Scientist: Which surface of replication protein RepA, from Candidatus Thorarchaeota, does this nanobody cover?

The target sequence is: MAEEKSYSRRKPSKLMRIRDLSAKITEPVRIMGIVVDSSPGSAVIQDIFDDVKKAKKIQVSVEGTLEIKHKYMLIGEVTEKKIEGGKELRLNATIAHNIDTFDIALYKEALEMEEQVTRSMIG

The starting nanobody is: QVQLVESGGGMVQPGGSLRLSCAASGFTISNYIMSWVRRAPGKGPEWVSTISSIGDYTYYADSVKGRFTISRDNAKNTLYLQMNSLKPEDTALYYCAREVLLTDEEDVFHHWGQGTQVTVSS

The predicted pose of the binder on its target:
């Protein structure tokens, strides 16, 4: 079977909004967010690019403890987990980098422009 | 079954105090971010306060900051809201809620109980 599936060195993870994540996505994703809850090995991340009132939150498994109210870029795989009263998505993060010094506004503008161009390009 | 039961509401004069309780069953609140939300007559839901899963961070709407205190007792599976210096504009039905995290499932309601009525009038 496919025993050696080393990541191609040219397939970077795609930056996605938390609201767009789904268990149907099988490849690693990249998100940027603010930590709103944290414990050893686990955090809850709110999307940095969304309106606070409507921001979706995802629970992340991660090595170590992320700092509450700090901003992180996370890369990992989306999975689904049973909980009491339903199912929730999880991001199993292999990379977590503090991005407090990033120019978030610039990235948000670029992402919104990219999404608009993509949606306008109908074959 | 996940259940949240709010209590402690009532009628109080301006400047008074009330303490709301929220008893949870069917899940362990220590694993979740918890919030209070209120709904005044004829208005939509208004976020009031949020507390982190272990209680080390609390967040408040500007309208209640300095007057309300959210707390939790994870051993009793219970969430609290201490409301001081109450004003007529605090009159509302108060709900506690488990924060909704991302899911592929159909809509999941944040409000799991009936709420408890708080009425502030002279």
């Amino acid at each position: 079977m496919a025993e050696e599936k080393s990541y191609s060195r040219r397939k970077p993870s795609k930056l996605m909004r938390i609201r767009d994540l789904s268990a149907k996505i099988t490849e690693p994703v990249r998100i940027m967010g603010i930590v709103v809850d944290s414990s050893p090995g686990s955090a809850v991340i709110q999307d940095i690019f969304d309106d606070v009132k409507k921001a979706k939150k995802i629970q992340v498994s991660v090595e170590g403890t992320l700092e509450i109210k700090h901003k992180y870029m996370l890369i990992g795989e989306v999975t689904e987990k049973k909980i009491e009263g339903g199912k929730e998505l999880r991001l199993n993060a292999t990379i977590a980098h503090n991005i407090d010094t990033f120019d978030i506004a610039l990235y948000k503008e670029a992402l919104e422009m990219e999404e608009q161009v993509t949606r306008s390009m109908i074959g | 079954q996940v259940q949240l039961v709010e209590s402690g509401g009532g009628m109080v004069q301006p400047g008074g105090s009330l303490r709301l309780s929220c008893a949870a069953s069917g899940f362990t609140i220590s694993n979740y971010i918890m919030s209070w939300v209120r709904r005044a007559p004829g208005k939509g839901p208004e976020w009031v306060s949020t507390i982190s899963s272990i209680g080390d961070y609390t967040y408040y709407a500007d309208s209640v900051k300095g007057r309300f205190t959210i707390s939790r007792d994870n051993a009793k599976n219970t969430l609290y809201l201490q409301m001081n210096s109450l004003k007529p504009e605090d009159t509302a039905l108060y709900y506690c809620a488990r924060e909704v995290l991302l899911t592929d499932e159909e809509d999941v309601f944040h409000h799991w109980g009936q709420g408890t009525q708080v009425t502030v009038s002279s």

Colleague: Mostly strands, around target residues V36, D37, V44, K57 and L89, plus loops carrying I68 and E84. All structures and binding outcomes here are computed, not measured. Numbering is sequential along each chain, not an antibody scheme. Each step builds on the best design so far, the reference.

Scientist: What happens with S52->G and E99->H in the binder?

Colleague: The variant is predicted to bind more weakly, and its placement is uncertain. In the reference, S52 only grazes target D37, while E99 forms a salt bridge with target K57. Losing that charge pair may be the greater cost.

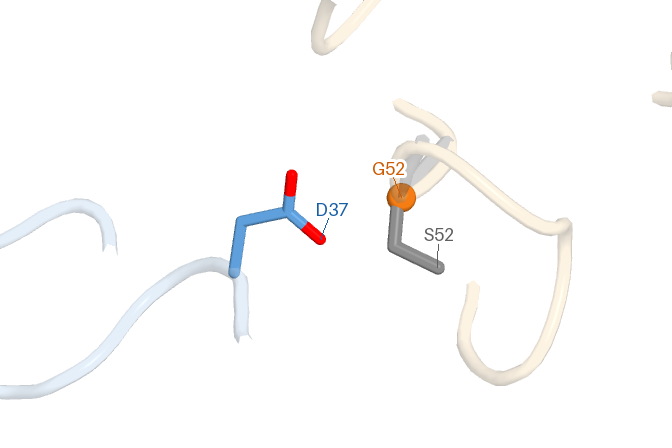
S52->G is overlaid on the reference near target D37, with old side chains gray, new ones orange and target residues blue. Dashes in these pictures mark polar contacts in a single prediction; the text goes by what most predictions agree on, which may be fewer bonds.

Scientist: And S53->T, D56->G and Y57->N in CDR2?

Colleague: They score far below the reference, with no reliable pose. S53 normally hydrogen-bonds to target D37, D56 brushes target I68, and Y57 rests against target I68 and K69. Threonine's extra methyl might crowd D37, and asparagine offers less packing surface than tyrosine.

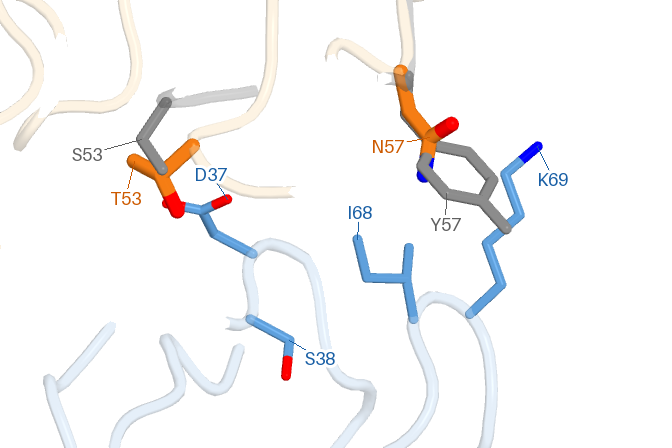
Y57->N and S53->T are overlaid near target D37, S38, I68 and K69.

Scientist: What about I33->R with Y59->N?

Colleague: The modelled interaction gets much weaker, and the new contacts are unresolved. I33 in CDR1 lies against target V36, D37 and V44, and Y59 against target K69. Despite the nearby aspartate, arginine's charge may suit those valines poorly.

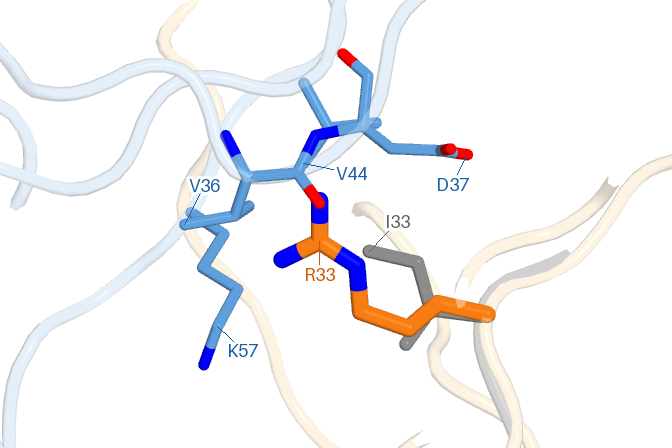
I33->R is overlaid near target V36, D37, V44 and K57.

Scientist: How do Y57->V, L102->F and E105->Q fare?

Colleague: The predicted effect is strongly negative. In the reference's CDR3, L102 nestles among target I18, K56, I58 and L89, pairing its backbone with target K57 and L89, while E105 hydrogen-bonds to target K87's backbone. Phenylalanine might disturb that pairing, but Y57's ring goes too, and no dependable structure separates the effects.

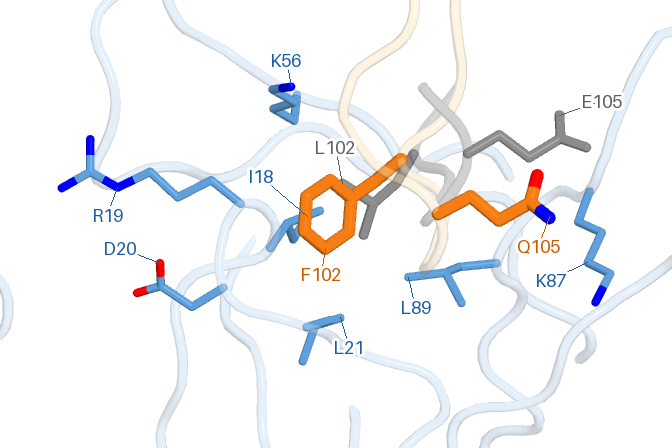
L102->F and E105->Q appear with target I18, K56, K87 and L89.

Scientist: Suppose the step is Y32->F, Y57->H and R98->Y?

Colleague: Predicted binding is much weaker, without a settled pose. Y32 and R98 originally hydrogen-bond to target E84, the latter to its backbone. Removing the hydroxyl and the arginine could release that loop, while histidine may cover target I68 less well.

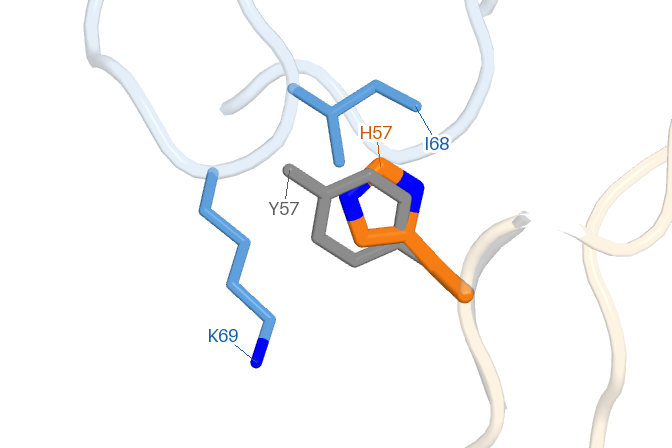
Y57->H is overlaid near target I68 and K69.

Scientist: What of F27->Y, L101->I and L102->V?

Colleague: This variant scores far below the reference and cannot be placed reliably. F27 ordinarily touches target E84, and L101 fits against target V44, K57 and E88. Isoleucine and valine branch near the backbone, which might distort CDR3's fit along the strands.

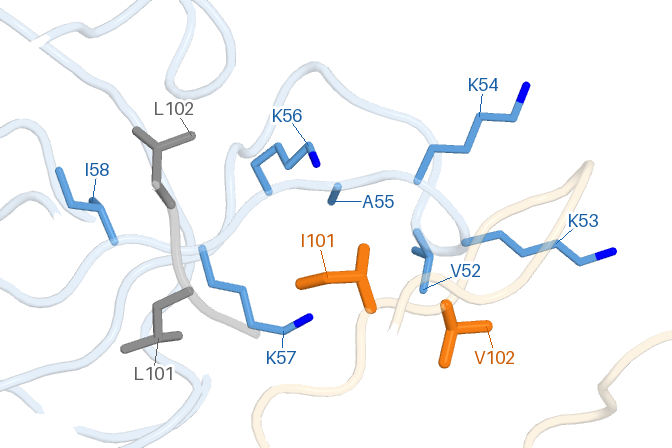
L102->V and L101->I are overlaid near target K56, K57 and I58.

Scientist: And G26->N with F27->V in CDR1?

Colleague: The modelled interaction becomes far weaker, its geometry unclear. Both original residues adjoin target E84, G26 only marginally. Glycine's flexibility and phenylalanine's bulk may help shape this binder loop.

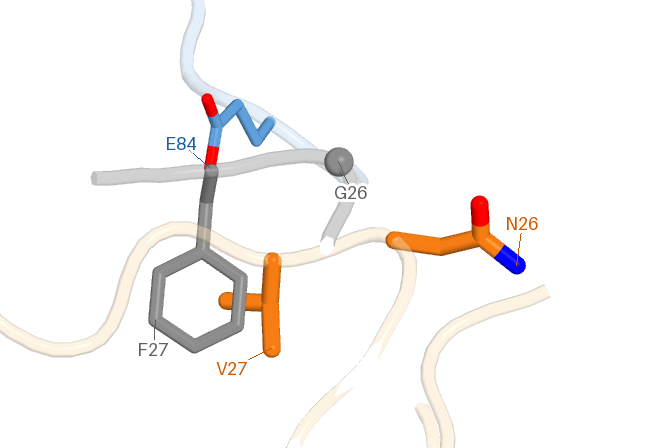
F27->V and G26->N appear beside target E84.

Scientist: What do L102->Y, T103->Q and E105->Q do?

Colleague: Their predicted effect is heavily negative, leaving no trustworthy pose. In the reference, T103 and E105 both hydrogen-bond to target K87's backbone, beside L102's strand pairing. Larger side chains at 102 and 103 may not fit there.

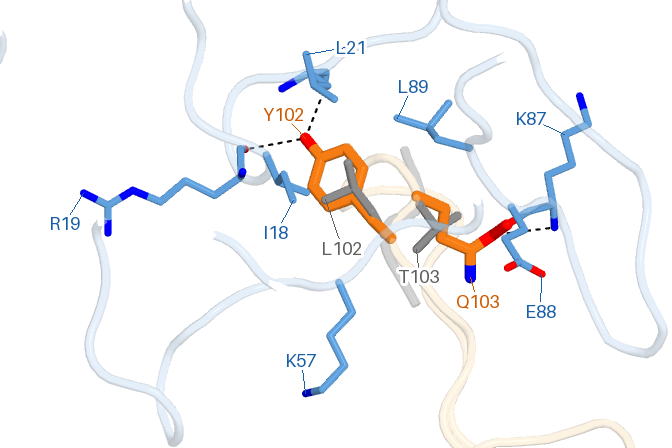
L102->Y and T103->Q appear with target I18, K57, K87 and L89.

Scientist: How about D56->M, R98->K and E105->L?

Colleague: They score far below the reference, which remains the starting design. D56 contributes little contact, but R98 and E105 bond to the target backbone at E84 and K87. Lysine may not reproduce arginine's geometry, and leucine's side chain cannot hydrogen-bond, though the new arrangement is uncertain.

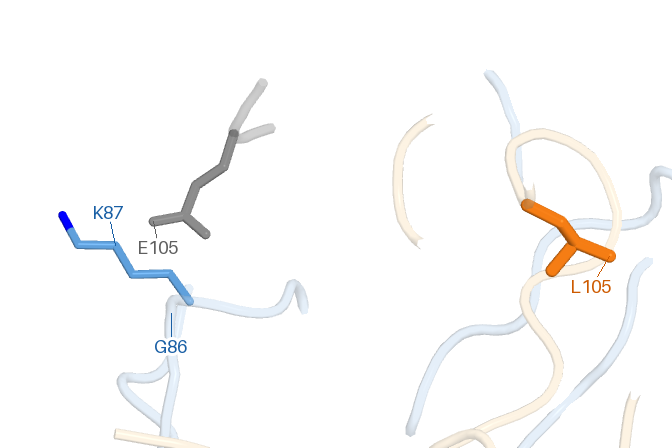
E105->L is overlaid near target G86 and K87.

Scientist: What follows from I33->F, I54->L and L102->G?

Colleague: The variant is predicted to bind much more tightly and becomes the reference. F33 keeps isoleucine's contacts with target V36, D37 and V44 and also reaches K57. Whereas I54 has no steady partner, L54 lies against target D37, S38, S42 and A43, its backbone bonding to D37. G102 gives up leucine's packing but keeps the backbone pairing with target K57 and L89.

The pose also shifts. Binder S52 gains a hydrogen bond to target D37, and Y32 gains contact with target I83 and a bond to E84's backbone. Binder Y59 leaves target K69, and T103 and D104 lose their bonds to target K87 and S22. Glycine may let the binder settle onto the new packing, but no change is tested alone.

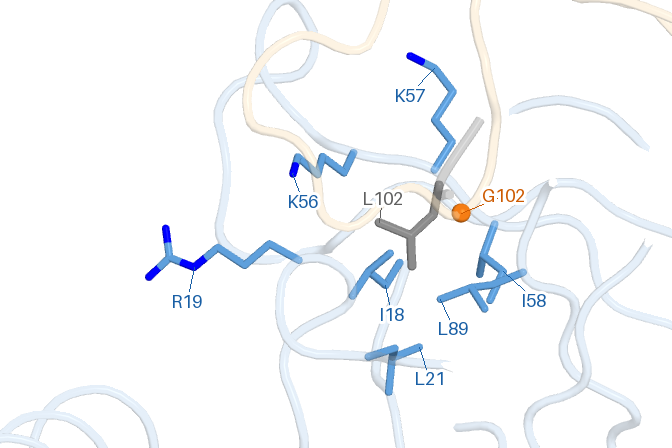
L102->G appears with target I18, K56, K57, I58 and L89.

Scientist: And S53->R, Y57->E and E106->D?

Colleague: The modelled interaction gets much weaker. R53 replaces serine's side-chain hydrogen bond to target D37 with a salt bridge and reaches target Q59. E57 loses tyrosine's contact with D37 but pairs with target K69, while position 106 still only skims target K56. However, binder S52 and L54 lose hydrogen bonds to D37, and Y32 its bond to target E84's backbone. The new charge pairs apparently cannot compensate.

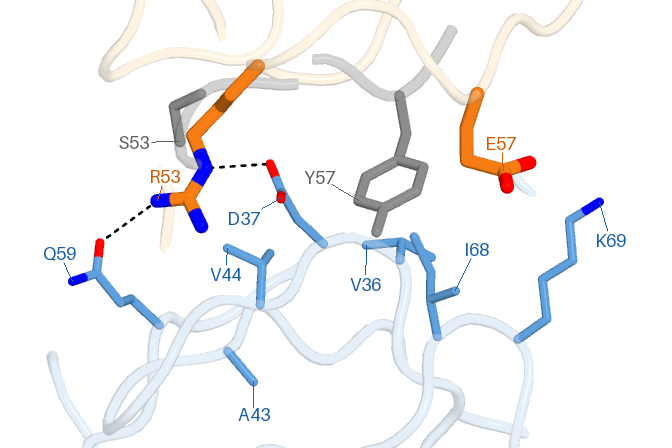
S53->R and Y57->E appear with target D37, Q59, I68 and K69.

Scientist: What about V100->N with E105->S?

Colleague: That pair scores below the reference. Position 100 moves from target E88 to I83, while 105 keeps its backbone bond to target K56. Binder V2 loses target E84, although L54 and H111 gain contacts with target V44 and G85. These exchanges don't clearly explain the decline.

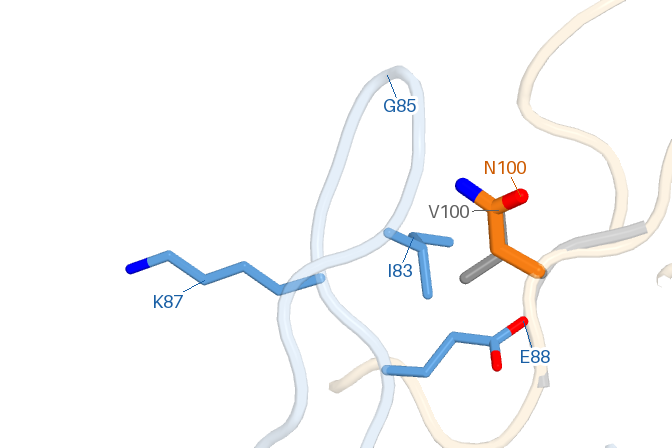
V100->N appears with target I83, G85, K87 and E88.

Scientist: How do G26->E, Y32->N and S52->R compare?

Colleague: Binding is predicted to be far weaker, with no convincing placement. In the reference, Y32 engages target I83 and E84, and S52 sits against target D37. Asparagine may fall short, arginine may crowd D37, and glutamate at 26 could repel nearby E84.

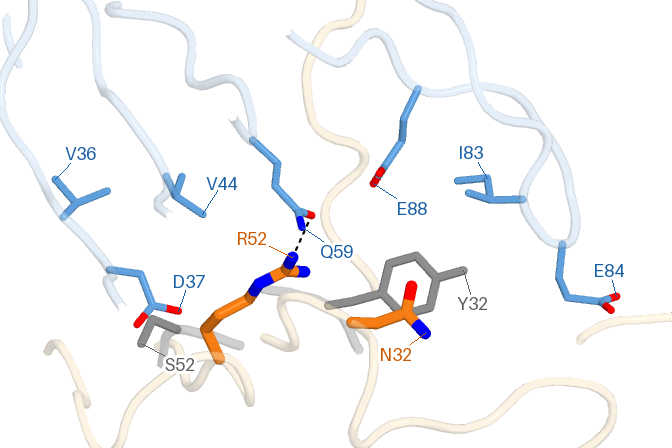
S52->R and Y32->N appear with target D37, V44, I83 and E84.

Scientist: And V100->N with T103->G?

Colleague: The predicted effect is strongly negative, and the pose is doubtful. V100 normally touches target E88, and T103's backbone bonds to target K56. Another glycine beside G102 might make CDR3 too floppy, though V100->N may contribute.

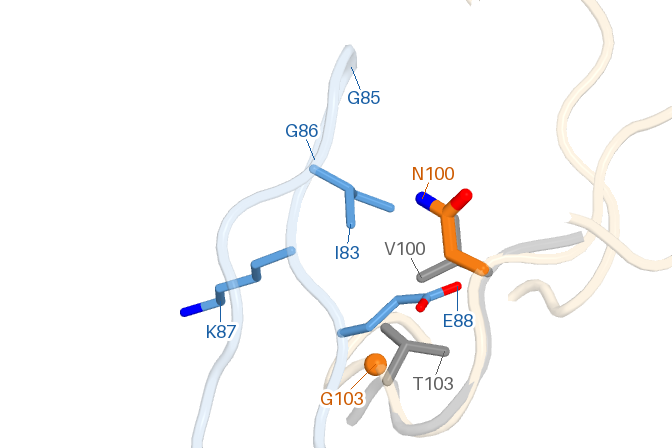
V100->N and T103->G appear with target I83, K87 and E88.

Scientist: What happens with Y32->H and D56->G?

Colleague: The modelled interaction gets stronger, and both changes carry forward. H32 keeps tyrosine's packing against target I83 but loses its hydrogen bonds to E84. Position 56 only grazes target D37 before and after. The contacts don't explain the gain, though removing a negative charge near D37 might help. D56->G also occurs in an earlier losing combination, so its own effect is unclear.

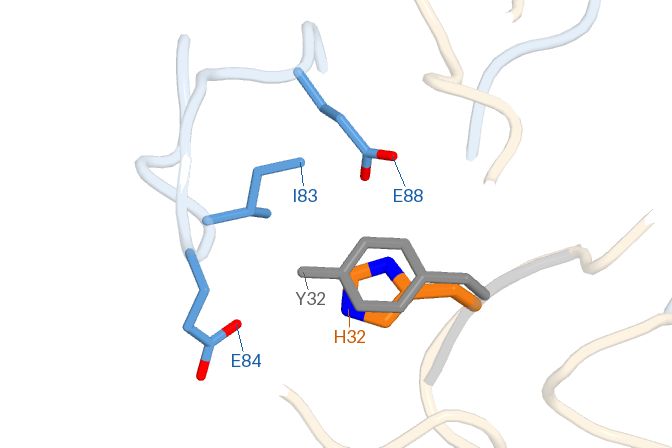
Y32->H appears with target I83, E84 and E88.

Scientist: What about F27->L, F33->S and L101->I?

Colleague: They score far below the reference and yield no dependable pose. F27 otherwise leans on target E84, while F33 and L101 both cover target V44 and K57. Serine probably leaves that patch underfilled, and the other replacements may fit less snugly.

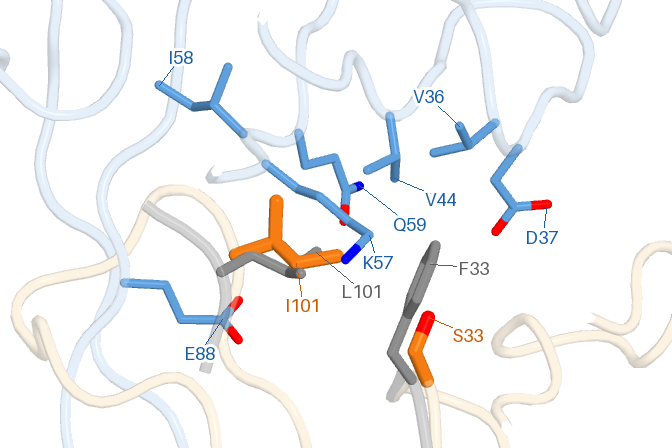
L101->I and F33->S are overlaid near target V36, V44, K57 and E88.

Scientist: Which design comes out best overall?

Colleague: The one carrying Y32->H, I33->F, I54->L, D56->G and L102->G. It is predicted to bind far more tightly than the start, with a confidently modelled interface.

Its sequence is: QVQLVESGGGMVQPGGSLRLSCAASGFTISNHFMSWVRRAPGKGPEWVSTISSLGGYTYYADSVKGRFTISRDNAKNTLYLQMNSLKPEDTALYYCAREVLGTDEEDVFHHWGQGTQVTVSS

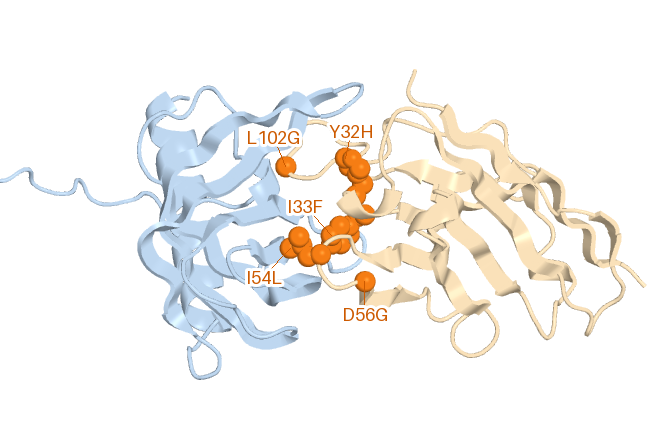
The whole final complex shows the target in pale blue and the binder in pale orange, with side chains that differ from the start as orange spheres.

Scientist: So what does this target want from a binder?

Colleague: The predictions favor hydrophobic side chains over its strands: an aromatic at binder position 33 and leucines at 54 and 101. Around target D37, they favor small hydrogen-bonding residues, S52 and S53, supported by the CDR2 backbone. In CDR3, they favor acidic E99 opposite target K57, and glycine at 102 pairing with the target backbone. Binder F27, H32 and R98 hold the target's I83 and E84 through ring packing and a hydrogen bond.

They disfavor combinations that put arginine beside target D37, shrink binder positions 27, 33 or 57, place asparagine at 100, or introduce aromatics at 102. Because every step combines changes, these individual preferences remain inferences.